Designing an antibody against a GntR family regulator

The surface this antibody covers is mostly helical, with adjoining loops and a little strand, and it mixes acidic side chains with hydrophobic ones and a few arginines. It belongs to a regulatory GntR family protein from Pseudonocardiaceae. Every structure and outcome here is computed, so gains and losses reflect predictions and not measured affinities.

Target sequence: MYRQVADDIAAMVKSGELEQGSRLPAEYELMEIYAVSRPTIRSAMAELSKAGVVAVVRGRGTYVKRRS

Starting antibody Fv: VH: EVQLVQSGAEVKKPGASVKVSCKASGYTSKYELAHWVRQAPGQGLEWIGYILVVHGKTTYRRKFQGRVTMTADTSTSTVYMELSSLRSEDTAVYYCARSDSFLPSMENYYWGQGTLVTVSS VL: DVQVTQSPSSLSASVGDRVTITCRSSQSLLYDDGINRLSWYLHKPGKAPQLLIYEASNRKSGVPDRFSGSGSGTDFTLTISSLQPEDFATYYCQQYGFLKWTFGQGTKVEIK

Binder residues are marked VH or VL and numbered sequentially along each chain, while unmarked residues belong to the target. Each round mutates the best design so far, beginning with the starting antibody.

Round 1. What happens with VL D33Y and VL R37K, both in CDR-L1?

Result: A predicted loss. VL D33 forms a salt bridge with R23, whereas the tyrosine lies against R23, A26, R60 and G61. VL K37 keeps the arginine's salt bridge to E29. Broader packing may be a poor trade for a charge pair, though either mutation could be responsible.

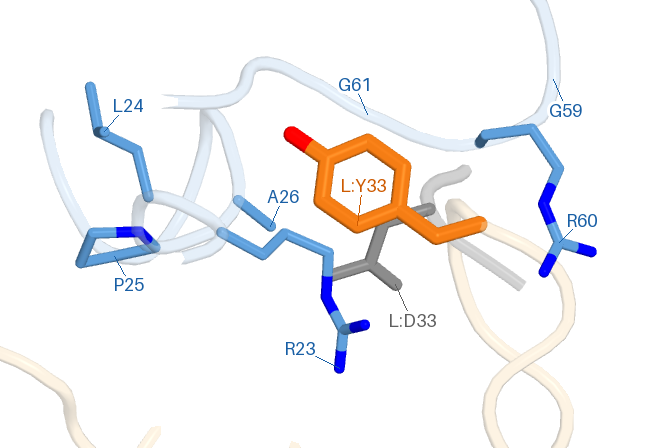
VL D33Y, with the old side chain in gray, the new one in orange, and target residues including R23, A26 and R60 in blue. Dashes in these pictures mark polar contacts in a single prediction; the text counts only contacts that most of the models share.

Round 2. How does the design fare with VH K57W in CDR-H2 and VL I35E in CDR-L1?

Result: The predicted loss is large. Originally VH K57 pairs with E32 and VL I35 rests against R23. The variant cannot be placed reliably, so its contacts are unknown. Removing a positive charge and adding a negative one plausibly suits this acidic surface poorly.

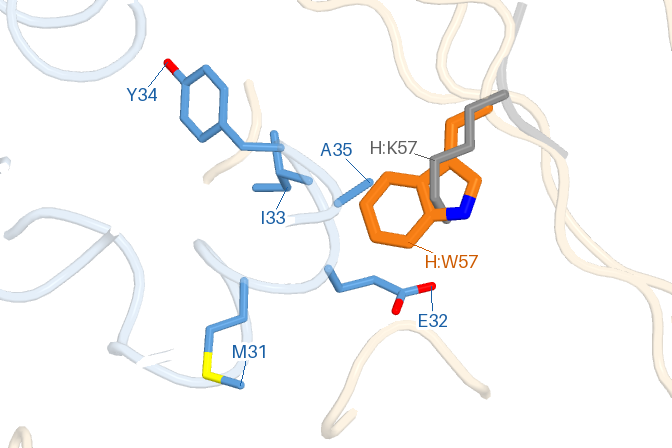
VH K57W near target E32 and I33, with the variant laid onto the earlier pose.

Round 3. What if VL I35E comes with VL L99K in CDR-L3?

Result: Again a large predicted loss. Both mutations put charges where hydrophobic side chains meet the target, VL I35 at R23 and VL L99 at E29 and E32. The charges look complementary on paper, but no dependable binding geometry emerges to show them pairing.

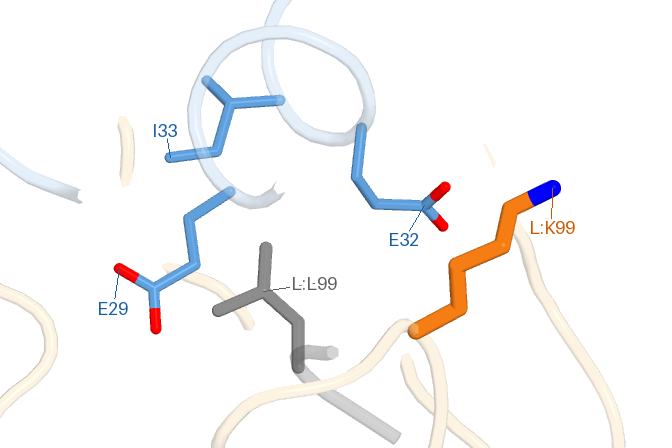
VL L99K beside target E29, E32 and I33, with the variant superimposed on the earlier pose.

Round 4. What follows from VH S29A in CDR-H1, VL D32Y in CDR-L1 and VL F98D in CDR-L3?

Result: Together they bring a large predicted loss. VH A29 gives up the serine's hydrogen bond to E17. Where VL D32 only grazes G59 and R60, the tyrosine meets A26 and hydrogen-bonds to the E27 backbone. VL D98 touches Y28, although the phenylalanine has no stable contact. These added contacts do not explain the decline.

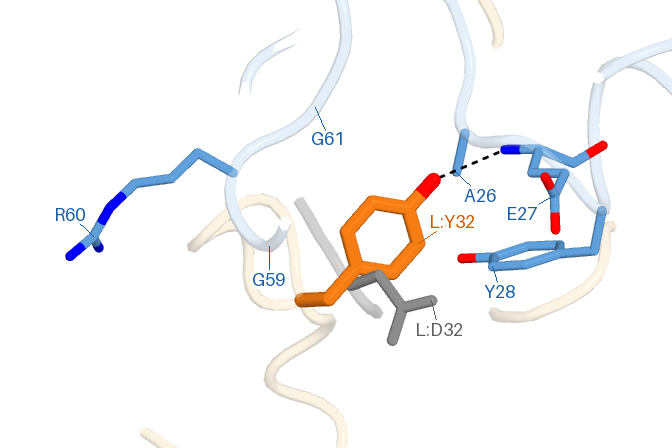
VL D32Y with target A26, E27, G59 and R60.

Round 5. Do VH T59I in CDR-H2, VL I35T in CDR-L1 and VL Y96A in CDR-L3 help or hurt?

Result: They give a large predicted loss, and the antibody shifts on the target. VH T59's hydrogen bond to E32 gives way to faint isoleucine contacts with M12 and L18. VL T35 leaves R23, and VL position 96 has no lasting contact before or after. VH Y50 also loses E32 and VH Y31 loses M12, suggesting disruption well beyond the mutated sites.

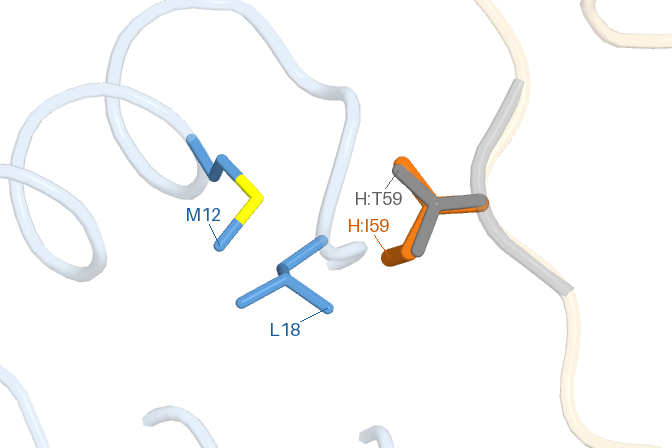
VH T59I near target M12 and L18, with the old binder laid onto the new pose.

Round 6. What about VH F102M in CDR-H3, together with VL D32Y and VL F98E?

Result: A large loss is predicted. VH F102 sits in a hydrophobic patch of M12, L18, P25, L30, I33 and Y34, and the methionine here misses P25 and L30. VL Y32 again reaches A26 and the E27 backbone, and VL E98 meets Y28. Elsewhere, VL D33 and VL E55 lose their salt bridges to R23. Round 4 also combines VL Y32 with an acid at VL position 98, which makes that pairing a suspect.

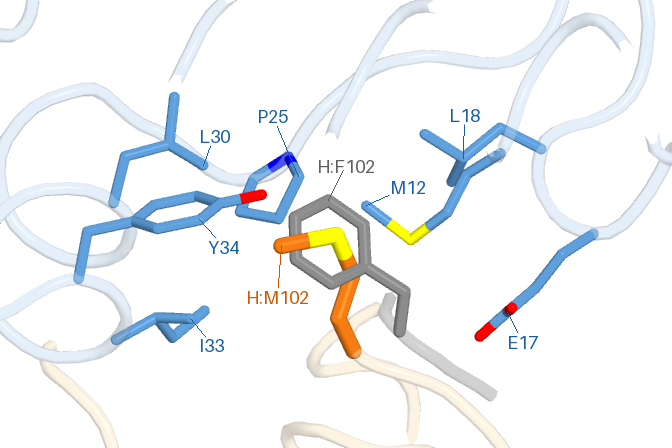
VH F102M among target M12, L18, P25, L30, I33 and Y34.

Round 7. How does VH F102M do alongside VL R37Y and VL F98I?

Result: This combination also shows a large predicted loss. It removes the charge with which VL R37 pairs with E29 and alters the side chain in the hydrophobic patch. The modelled placement is too uncertain to reveal new contacts or single out a cause.

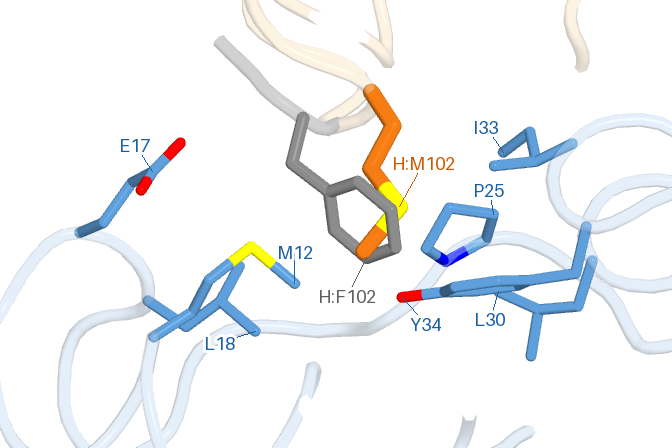
VH F102M with target residues including M12, L18 and Y34.

Round 8. What comes of VH S29K with the CDR-H3 mutations VH S101T and VH L103I?

Result: The prediction is essentially unchanged, and the mutations are not kept. VH K29 turns a hydrogen bond to E17 into a salt bridge, while VH I103 loses the leucine's contact with L18. VH T101, like the serine, has no consistent partner. The changes may offset one another.

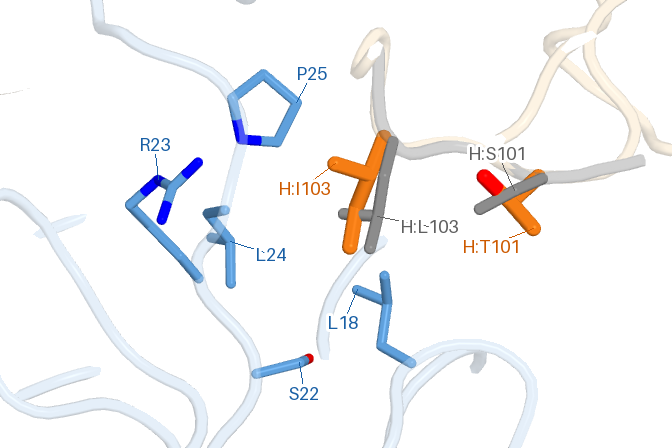
VH L103I and VH S101T near target L18, R23 and P25.

Round 9. What is the effect of VH F102Y and VL I35V?

Result: A large predicted loss, despite the conservative chemistry. The ring that occupies the hydrophobic patch acquires a hydroxyl, and the side chain against R23 gets shorter. Either might disturb the fit, but there is no trustworthy pose in which to check.

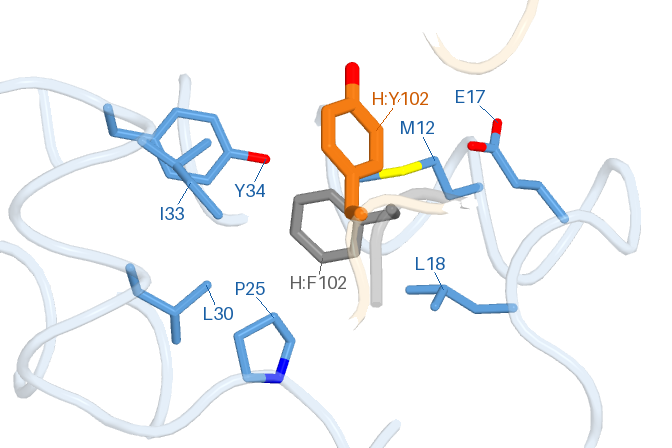
VH F102Y among target M12, L30 and Y34, with the variant placed on the earlier pose.

Round 10. Where do VH T59Q and VL Y96D lead?

Result: To no appreciable predicted change, so the starting antibody remains the best design so far. VH Q59 only brushes E32, and VL D96, like the tyrosine, makes no regular contact. VH K57 gains packing against E32, while VH S29 loses its bond to E17. The hydrogen bond from VH T59 to E32 appears dispensable.

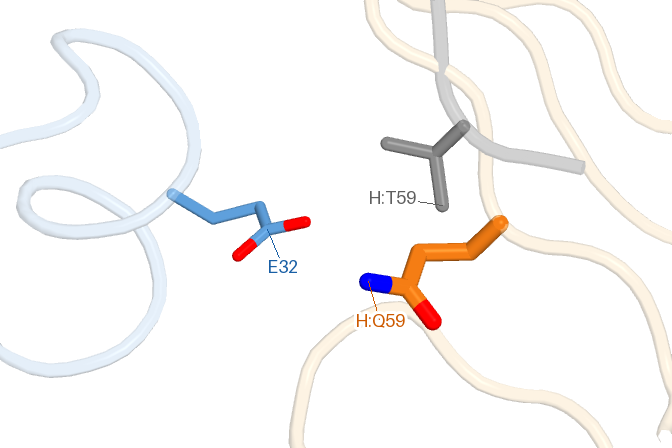
VH T59Q beside target E32.

Round 11. What happens when CDR-H3 takes VH D100N, VH S101P and VH F102M together?

Result: A predicted gain, and all three are carried forward. Two positions without stable contacts now engage: VH N100 hydrogen-bonds to E17 and VH P101 rests on I33. VH M102 covers the phenylalanine's whole patch and also reaches I9. VH H55 gains a bond to the I33 backbone, though VH L103 leaves L18. Shedding a negative charge near an acidic surface may help, as may the proline's rigidity. Since the same methionine appears in rounds 6 and 7, its value probably depends on the accompanying mutations.

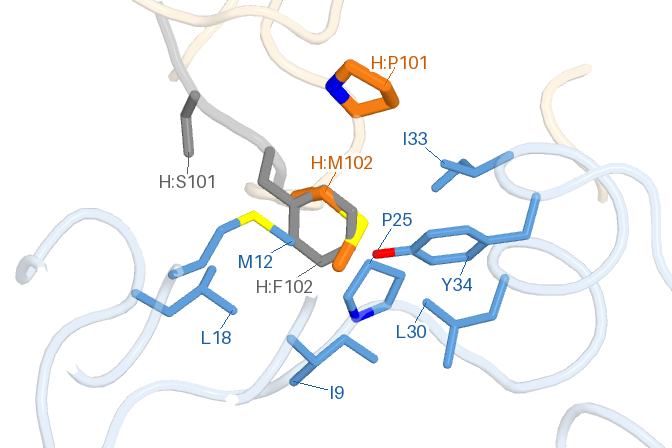
VH F102M and VH S101P with target I9, M12, I33 and Y34.

Round 12. How does this design respond to VH S29A and, in CDR-L1, VL L30Y?

Result: With a predicted gain, so both are kept. VH A29 cannot make the serine's hydrogen bond and only skims E17. VL position 30 has no persistent target contact as either leucine or tyrosine. The contacts leave this improvement unexplained.

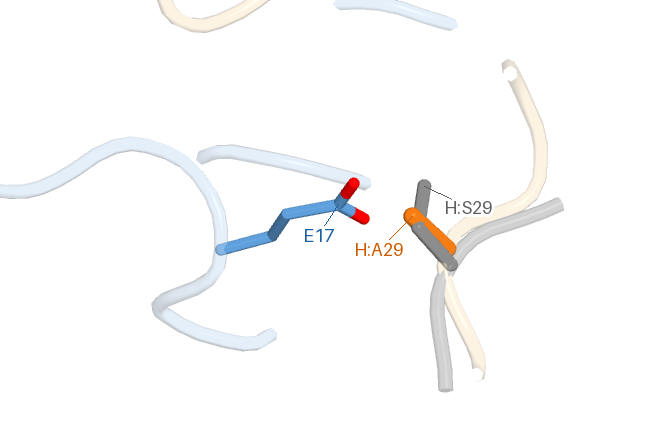
VH S29A beside target E17.

Round 13. What do VH K30R in CDR-H1, VH M102V in CDR-H3 and VL Y31V in CDR-L1 do?

Result: They produce a predicted loss. VH R30 preserves the salt bridge to D8, but VH V102 reaches only M12 and Y34 within the patch. VL V31 scarcely meets Y28, against which the tyrosine lies. Hydrogen bonds from VH Y31 to D8 and VH N100 to E17 also disappear. The valines seem too short for these sites.

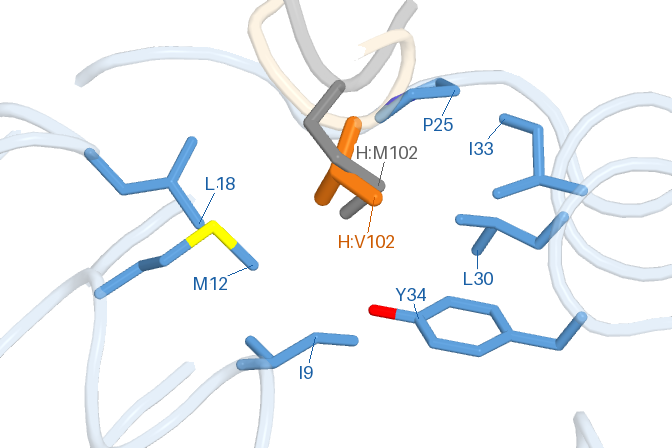
VH M102V among target I9, M12, L18, L30 and Y34.

Round 14. And VH L52V in CDR-H2, paired with VH M102Y?

Result: The prediction is a loss. VH V52 nearly lets go of the leucine's partners, E32 and I33. VH Y102 covers the patch except for I9 and adds a hydrogen bond to Y34. As in round 9, a hydroxyl may be unwelcome in these nonpolar surroundings, but neither round tests it alone.

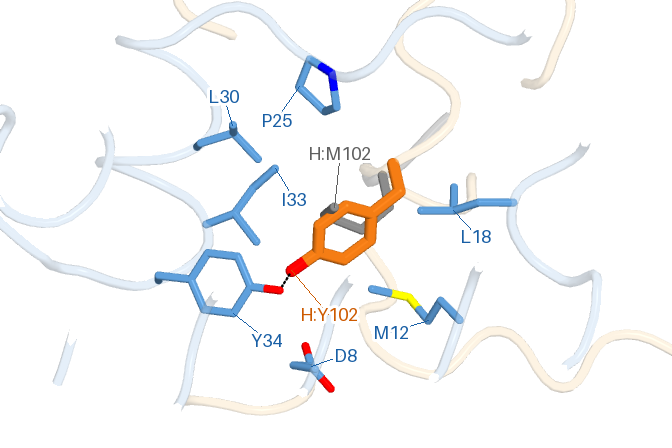
VH M102Y with target M12, L18, I33 and Y34.

Round 15. What changes with VH P101L in CDR-H3 and VL G97L in CDR-L3?

Result: The pair yields a predicted gain and joins the best design so far. VH L101 extends the proline's contact with I33 to E29 and E32. VL L97 settles against Y28, which the glycine hardly reaches, and VL L99 now meets Y28 too. The added packing apparently outweighs what is lost: the VH N100 bond to E17, the VH M102 contact with I9 and the VL R37 salt bridge to E29.

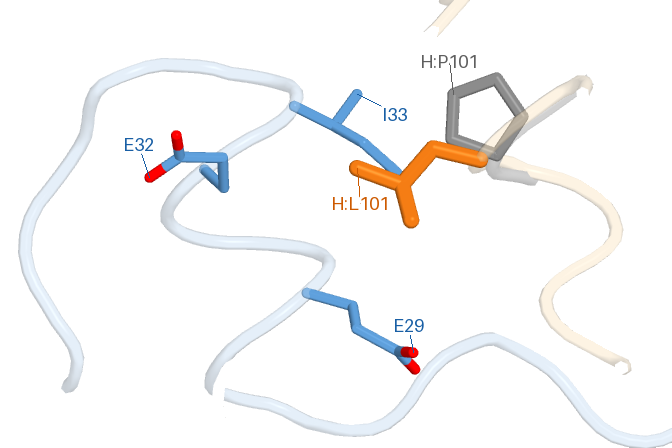
VH P101L beside target E29, E32 and I33.

Round 16. How do VH L101N and, in CDR-L2, VL E55M turn out?

Result: A large predicted loss follows. VH N101 leaves E29, E32 and I33 for glancing contact with E17 and L18. VL M55 still touches R23 but cannot form the glutamate's salt bridge, and VH M102 loses L18 and Y34. Both poorer packing and the missing charge may contribute.

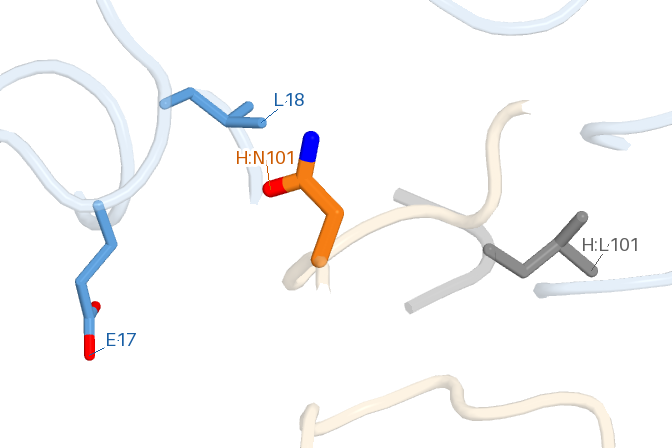
VH L101N near target E17 and L18, with the old binder laid onto the new pose.

Round 17. What is the outcome of VH Y31R in CDR-H1 with VL E55D?

Result: It is a predicted loss. VH Y31 hydrogen-bonds to D8 and lies against D8, I33 and Y34, whereas the arginine forms a salt bridge with D8 and touches M12 and Y34. VL D55 keeps the bridge to R23, and VH N100 regains E17. The contacts give no clear cause, though the aromatic ring or the longer acid may simply fit better.

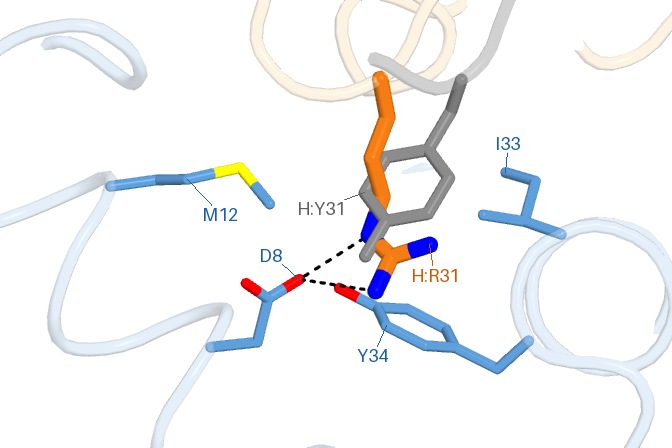
VH Y31R with target D8, M12, I33 and Y34.

The overall best is the design from round 15, a large predicted gain over the start with a confidently modelled interface. It carries VH S29A, VH D100N, VH S101L, VH F102M, VL L30Y and VL G97L.

Final design: VH: EVQLVQSGAEVKKPGASVKVSCKASGYTAKYELAHWVRQAPGQGLEWIGYILVVHGKTTYRRKFQGRVTMTADTSTSTVYMELSSLRSEDTAVYYCARSNLMLPSMENYYWGQGTLVTVSS VL: DVQVTQSPSSLSASVGDRVTITCRSSQSLYYDDGINRLSWYLHKPGKAPQLLIYEASNRKSGVPDRFSGSGSGTDFTLTISSLQPEDFATYYCQQYLFLKWTFGQGTKVEIK

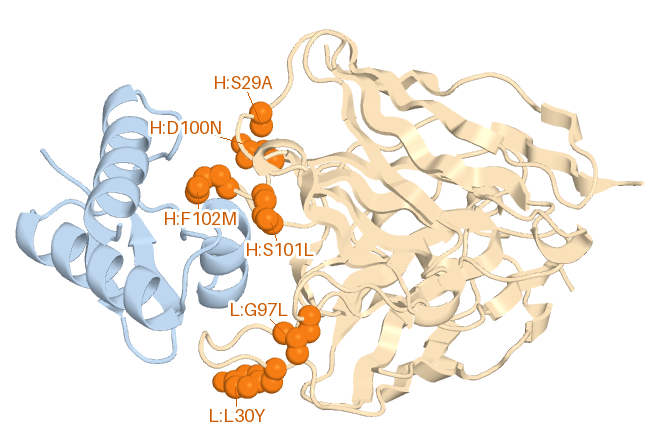
The final complex, with the target in pale blue, the binder in pale orange and side chains that differ from the start as orange spheres.

What does this target want from a binder? The predictions favor a hydrophobic center supplied by CDR-H3: a long nonpolar side chain such as methionine at VH 102 against M12, L18, P25, I33 and Y34, and leucine at VH 101 along E29, E32 and I33. They also favor aliphatic and aromatic packing around Y28, provided by VL Y31, VL L97, VL F98 and VL L99.

Around that center, the favored design matches the target's charges. D8 receives a positive charge from VH K30 and a hydrogen bond from VH Y31, and E32 receives the same from VH K57 and VH Y50. R23 meets acidic VL E55 and hydrophobic VL I35, while R38 pairs with VL D32.

The predictions argue against valine or tyrosine at VH 102, asparagine at VH 101, shorter or charged replacements for VL I35, tyrosine at VL 32 combined with an acid at VL 98, and removing the charges that face R23 and E32. These mutations all come in combinations, so each warning is an inference. The hydrogen bonds from VH S29 and VH T59 look expendable, and an extra contact does not by itself promise stronger predicted binding.